Our target is the exodeoxyribonuclease 7 small subunit from Lachnospiraceae.

Here is its sequence: MIMDKEMSIEEAMQELTAVMEQLEEPSRPLEDSFTLYTRGMELVKLCNEKIDMVEKKLIVLNNEDPVR

And here is the starting nanobody, numbered sequentially along the chain: QVQLVESGGGSVQAGGSLRLSCAASGQTFGITRMGWFRQAPGKEREGVAALRTFTGITYYADSVKGRFTVSLDNAKNTVYLQMNSLKPEDTALYYCAALVFVVDDDGNGRDTDYWGQGTQVTVSA

Every structure and binding effect you meet here is predicted by computation, and none is measured.

## Mutant 1: T32Y

The T32Y mutant is one to drop: it is predicted to bind far worse than the starting design, our reference. In the binder's CDR1, T32 only grazes target R39. With tyrosine there, the complex cannot be modelled reliably, so we have no contacts to explain the loss.

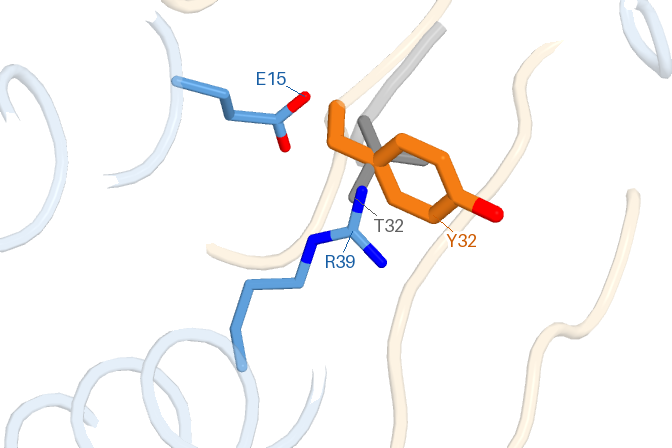
T32Y beside target E15 and R39, with the old side chain gray, the new one orange and target residues blue. The close-ups each come from a single predicted structure, whose polar contacts are dashed; the description keeps to bonds found in a majority of the models.

## Mutant 2: T32Y, R33M, G107N

Predicted binding with T32Y, R33M and G107N trails that of the reference. Binder R33, in CDR1, hydrogen-bonds to the backbone of target M3 and K5, which a methionine side chain cannot do, while G107 in CDR3 merely brushes target T38. Again no dependable complex emerges, and we cannot separate the edits' effects.

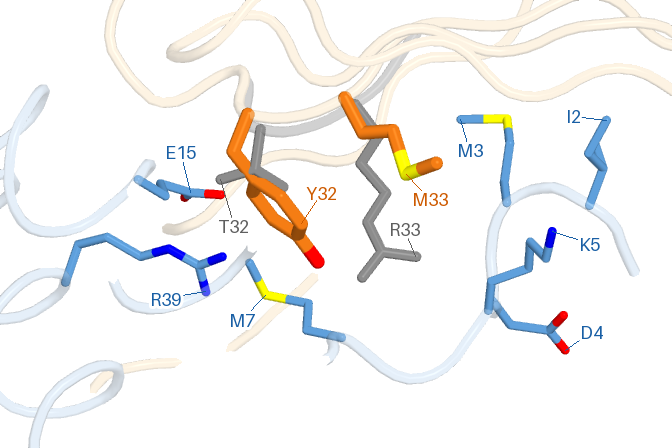
R33M and T32Y, with target residues including M3, K5 and R39.

## Mutant 3: A97W

Next is A97W, and we expect a looser binder than the reference. Binder A97, at the base of CDR3, just reaches target M3. Tryptophan may be too bulky here, but its placement is too uncertain to tell.

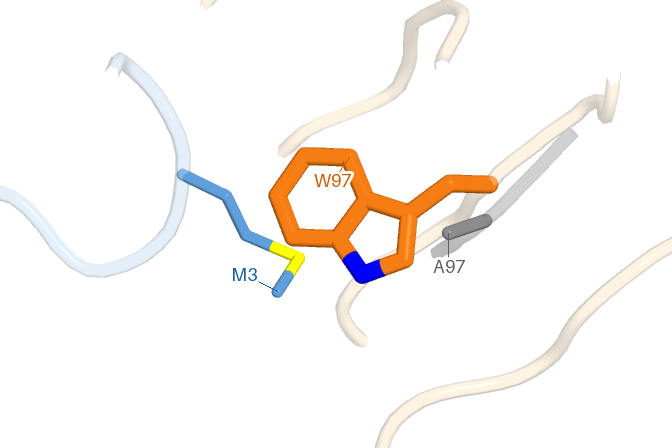
A97W beside target M3.

## Mutant 4: F29L, R52N, V103T

The edits are F29L, R52N and V103T, and the modelled hold on the target is looser. In CDR1, binder F29 lies against target R28, D32, T35 and L36; leucine keeps only D32 and L36. In CDR2, R52N trades a salt bridge to target E11, a backbone hydrogen bond to K5 and contact with M7 for a hydrogen bond to E15.

In CDR3, V103T keeps target T38 but loses F34. Although binder T32 gains contact with target R39, the overall loss of packing may explain the result.

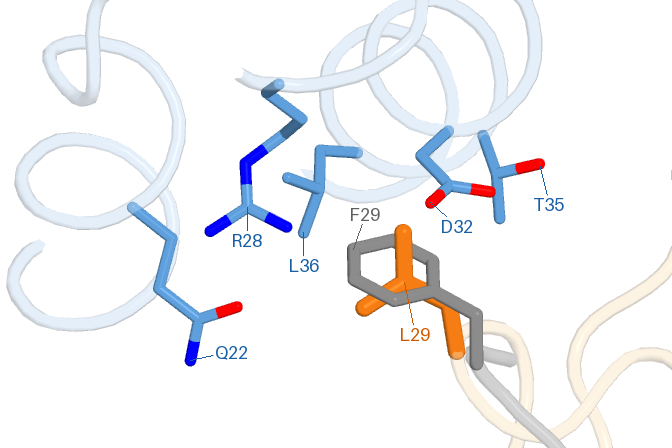
F29L with target Q22, R28, D32, T35 and L36.

## Mutant 5: R33Q

R33Q is a keeper: it is predicted to bind better and becomes the reference. Where arginine hydrogen-bonds to the backbone of target M3 and K5, glutamine only skims M1, I2 and M3. Binder F37 loses target M3, and binder R52 loses its bonds to target K5 and E11 while approaching the like-charged R39. These contacts do not explain the gain.

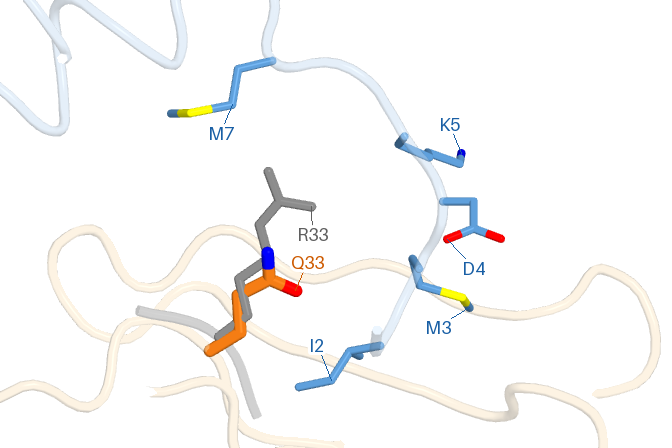
R33Q with target I2, M3, D4, K5 and M7.

## Mutant 6: T32Y

With T32Y added to the new reference, computed binding falls behind. Tyrosine rests against target R39, which threonine hardly reaches. Binder Q33 gains a hydrogen bond to the backbone of target D4, and binder F37 and A97 meet target M3, but binder F54 loses target A18. Tyrosine is now disfavored in both backgrounds, perhaps because its bulk changes how the binder sits.

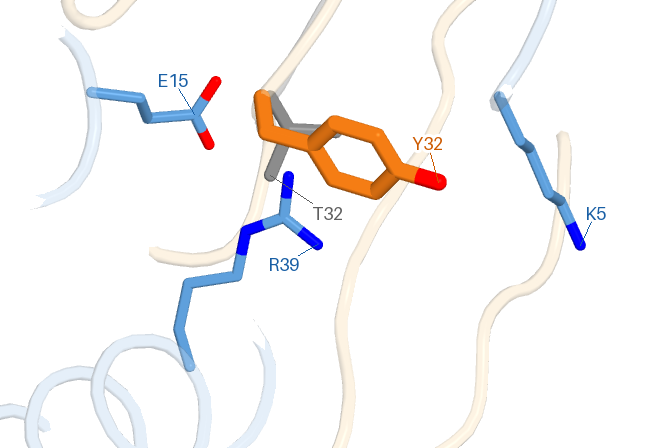
T32Y with target K5, E15 and R39.

## Mutant 7: F29W

For F29W, the prediction is a looser binder than the reference. Tryptophan keeps target D32 and T35 but gives up R28 and L36. The larger ring probably fits this stretch of helix less well, sacrificing a hydrophobic partner in L36.

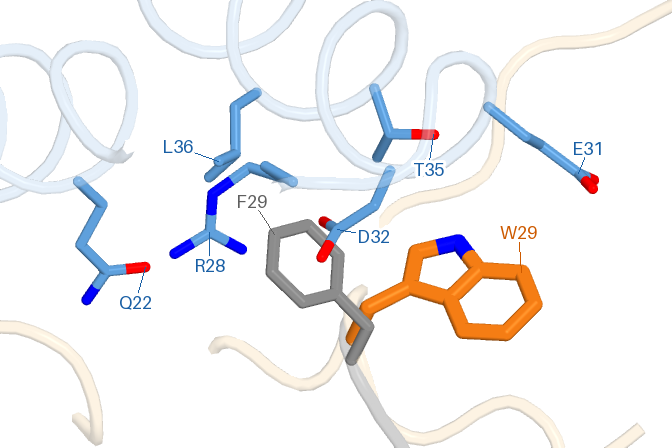
F29W with target residues including R28, D32, T35 and L36.

## Mutant 8: G107S

The edit is G107S, and the predicted hold is neither tighter nor looser. Glycine lightly touches target T38, whereas serine lies against F34, and binder A97 picks up target I2. The added contact brings no clear benefit, so the reference keeps its glycine.

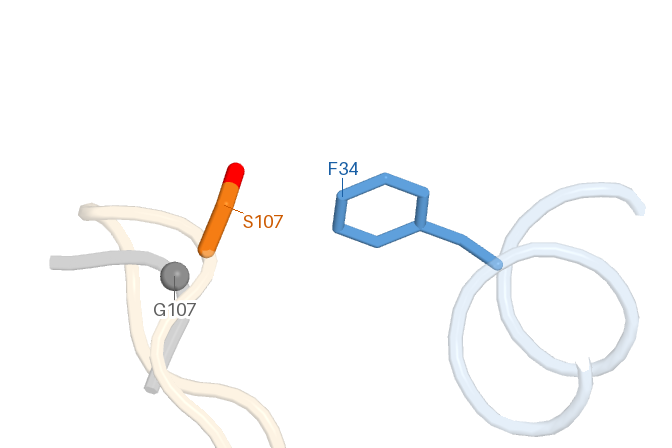
G107S beside target F34.

## Mutant 9: F29I

We keep F29I, which is predicted to bind better and joins R33Q in the reference. Isoleucine lets go of target R28 but retains D32, T35 and L36. Recall that leucine misses T35 and tryptophan misses L36, so isoleucine's compact, branched shape may suit this helix. Binder R52 also regains its hydrogen bond to the backbone of target K5 and is no longer close to R39, which could contribute.

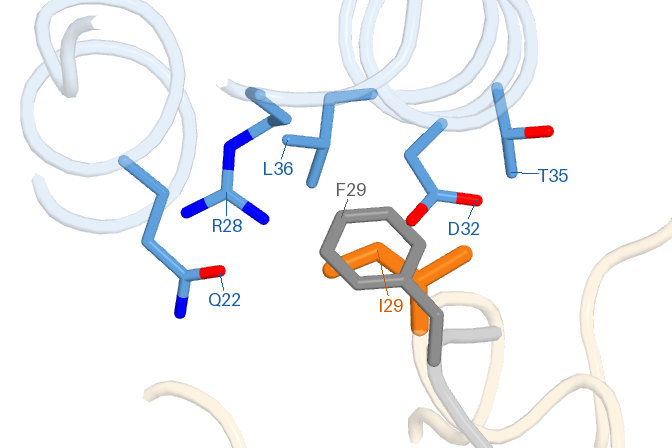
F29I with target Q22, R28, D32, T35 and L36.

## Mutant 10: R52H

Predicted binding by the R52H mutant trails the reference by a wide margin. Arginine reaches the backbone of target K5 and lies along M7; histidine contacts M3 instead, and binder Y59 loses target K5 too. Like asparagine earlier, histidine seems too short to do arginine's job.

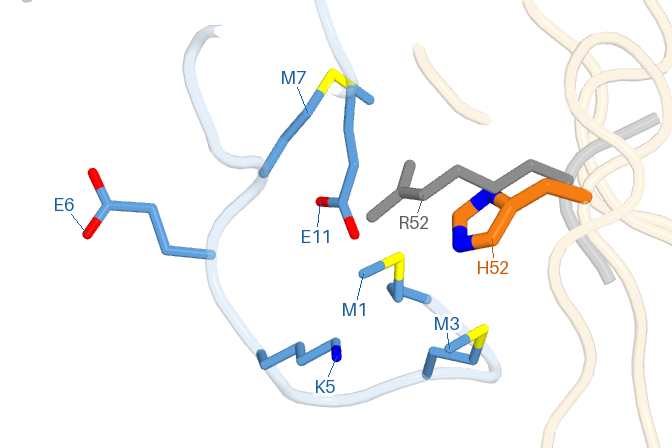
R52H with target residues including M3, K5, M7 and E11.

## Mutant 11: L99K, F101L, G107N

With L99K, F101L and G107N, all in CDR3, we expect a tighter binder, and this becomes the reference. Binder L99 has no steady partner, but lysine lies against target M3 and forms a salt bridge with D4. Binder L101 keeps phenylalanine's contacts with target T38, R39 and E42, and binder N107 reaches target F34.

There are possible costs: binder R52 nears target R39 and binder D111 nears target E42, both like-charge pairings, and binder A50 loses target M3. The salt bridge is an attractive explanation for the gain, but none of these edits is tested alone.

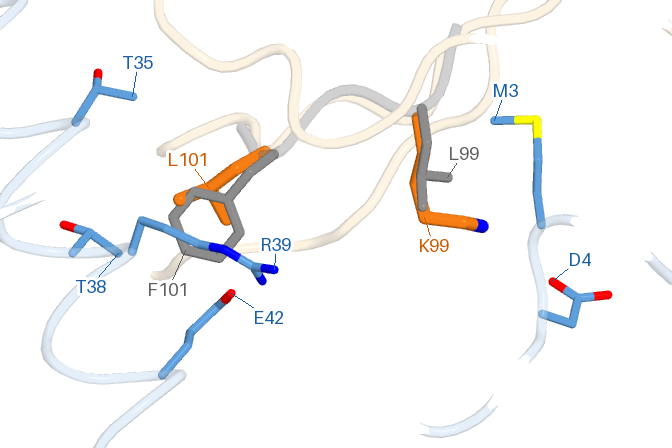
F101L and L99K with target M3, D4, T35, T38, R39 and E42.

## Mutant 12: Y59W, N107Y, D111L

Make the edits Y59W, N107Y and D111L, and the computed hold loosens. In CDR2, binder Y59 contacts target I2 and K5 and hydrogen-bonds to E11; tryptophan retains only I2. Binder Y107 stays on target F34. D111L removes the like charge near target E42 and just grazes R39, while binder L101 loses target E42 and binder W115 gains target M1. Losing the hydroxyl at binder position 59 may matter, though we cannot isolate it.

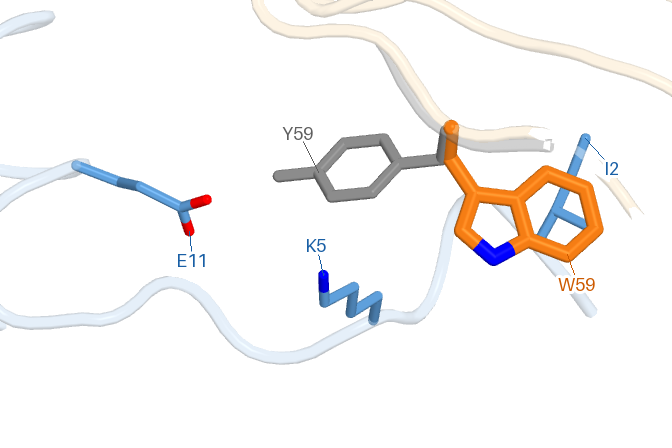
Y59W with target I2, K5 and E11.

## Mutant 13: G35K

We drop G35K, which is predicted to bind far worse. Binder G35, in CDR1, scarcely touches target M3, whereas lysine forms a salt bridge with D4. Meanwhile binder Q33 loses the hydrogen bond it now makes to the backbone of target M3, and binder F37 and A50 lose target M3 and I2, respectively. The long side chain probably crowds the target's N-terminal segment, outweighing the new charge pair.

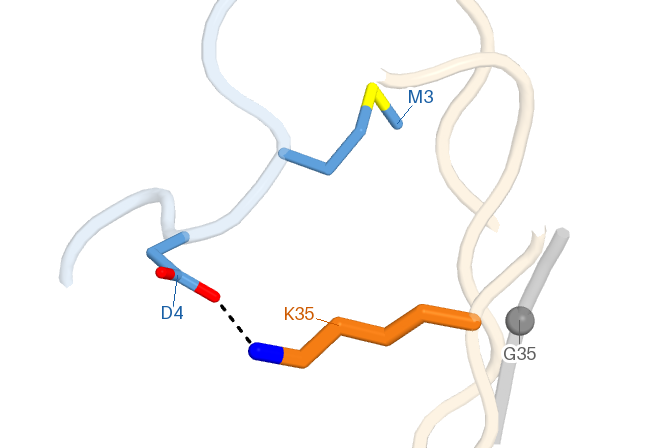
G35K with target M3 and D4.

## Mutant 14: F54Y

Modelled binding by F54Y falls short of the reference. Binder F54, in CDR2, nestles among target E15, A18, V19, Q22 and L36. Tyrosine loses A18, and the salt bridge from binder K99 to target D4 disappears. A hydroxyl may be hard to accommodate in this partly hydrophobic patch.

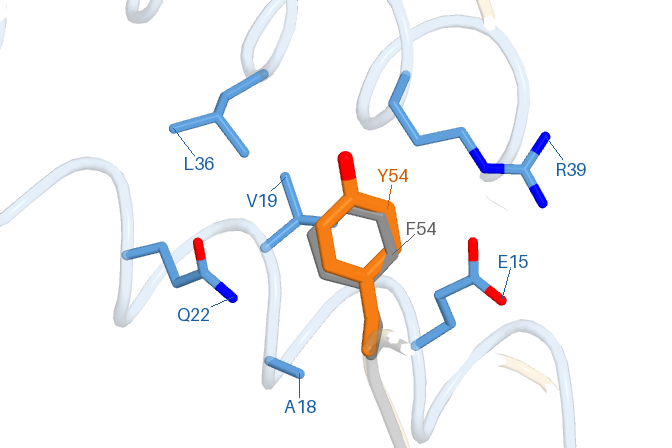
F54Y with target E15, A18, V19, Q22, L36 and R39.

## Mutant 15: I57L

I57L is expected to give a looser binder than the reference. Either side chain at this CDR2 position rests on target E11. With leucine, however, hydrogen bonds vanish between binder Y59 and target E11 and between binder Q33 and the backbone of target M3. Moving the branch point may nudge the surrounding interface.

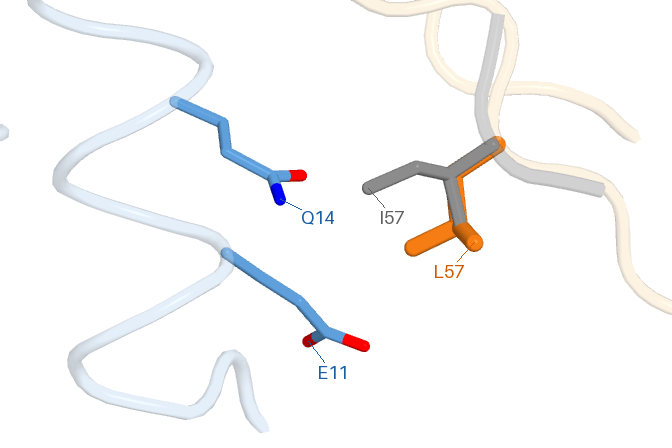
I57L with target E11 and Q14.

## Mutant 16: A98Y

The edit is A98Y, and its predicted effect is a weaker hold. Alanine and tyrosine alike only brush target M3 from this CDR3 position, so the contacts leave the loss unexplained.

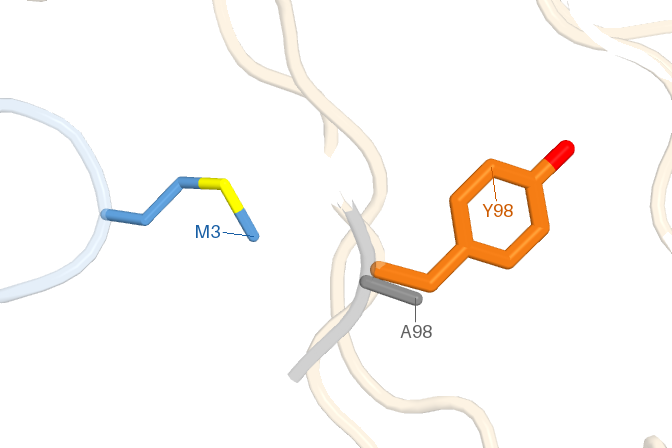
A98Y beside target M3.

## Mutant 17: A97W

A97W, on the current reference, is one to discard, with far worse predicted binding. Tryptophan presses against target M3, which alanine barely reaches, and binder A50 gains that contact too. But binder Q33 loses both its packing and its hydrogen bond with target M3, and binder F37 loses target I2. As with G35K, added bulk may displace the N-terminal segment.

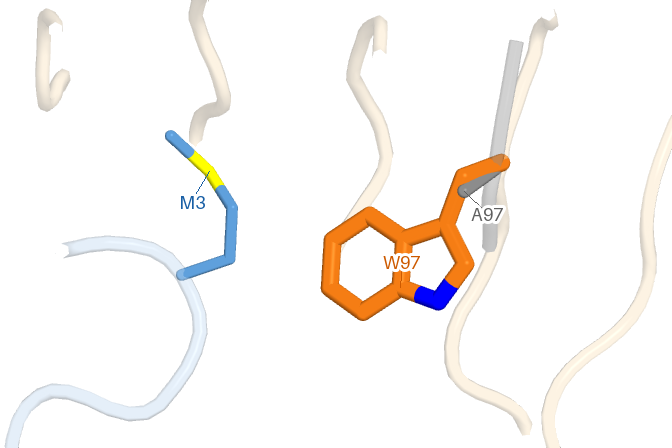
A97W beside target M3.

## Mutant 18: T32W, I57H, Y59R

With T32W, I57H and Y59R together, predicted binding lags far behind the reference. Beforehand, binder T32 lies against target R39, binder I57 against target E11, and binder Y59 engages target I2, K5 and E11. The mutant yields no trustworthy arrangement, so we cannot say which contacts survive or which edit costs most.

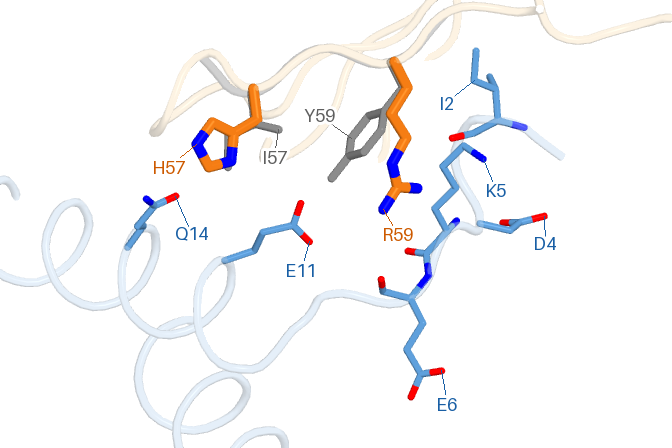
Y59R and I57H laid onto the reference's pose, with target residues including I2, K5, E11 and Q14.

## What this target wants

The best design overall is mutant 11, which carries F29I, R33Q, L99K, F101L and G107N. Its interface is modelled with confidence, and it is predicted to bind far better than the start.

Here is its sequence: QVQLVESGGGSVQAGGSLRLSCAASGQTIGITQMGWFRQAPGKEREGVAALRTFTGITYYADSVKGRFTVSLDNAKNTVYLQMNSLKPEDTALYYCAAKVLVVDDDNNGRDTDYWGQGTQVTVSA

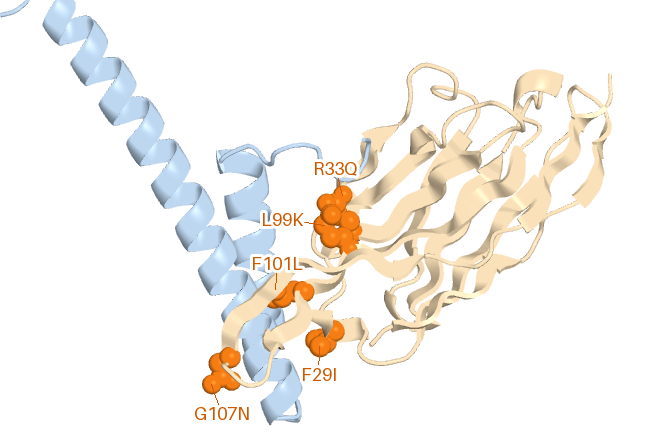
The final complex, with the target pale blue, the binder pale orange and side chains that differ from the start as orange spheres.

The predictions favor a binder that holds both the target's N-terminal segment and its helices. Along that segment, from target M1 to M7, binder F37 and A50 supply hydrophobic packing, glutamine at 33 and a long arginine at 52 hydrogen-bond to the backbone, and binder K99 pairs with target D4. Binder Y59 links the segment to target E11, where isoleucine at binder position 57 is preferred to leucine.

On the helices, the predictions favor closely fitting hydrophobic side chains: binder I29 on target D32, T35 and L36, and binder F54 around target A18 and V19. Binder L101, V103 and the polar N107 cover the target's face from F34 to E42, though the edits at 99, 101 and 107 are supported only as a set.

The predictions argue against bulky residues at binder positions 32, 35, 97 and 98, a larger ring at 29, a hydroxyl at 54 and a shorter side chain at 52. They also suggest judging any new contact, even a salt bridge, by what it displaces.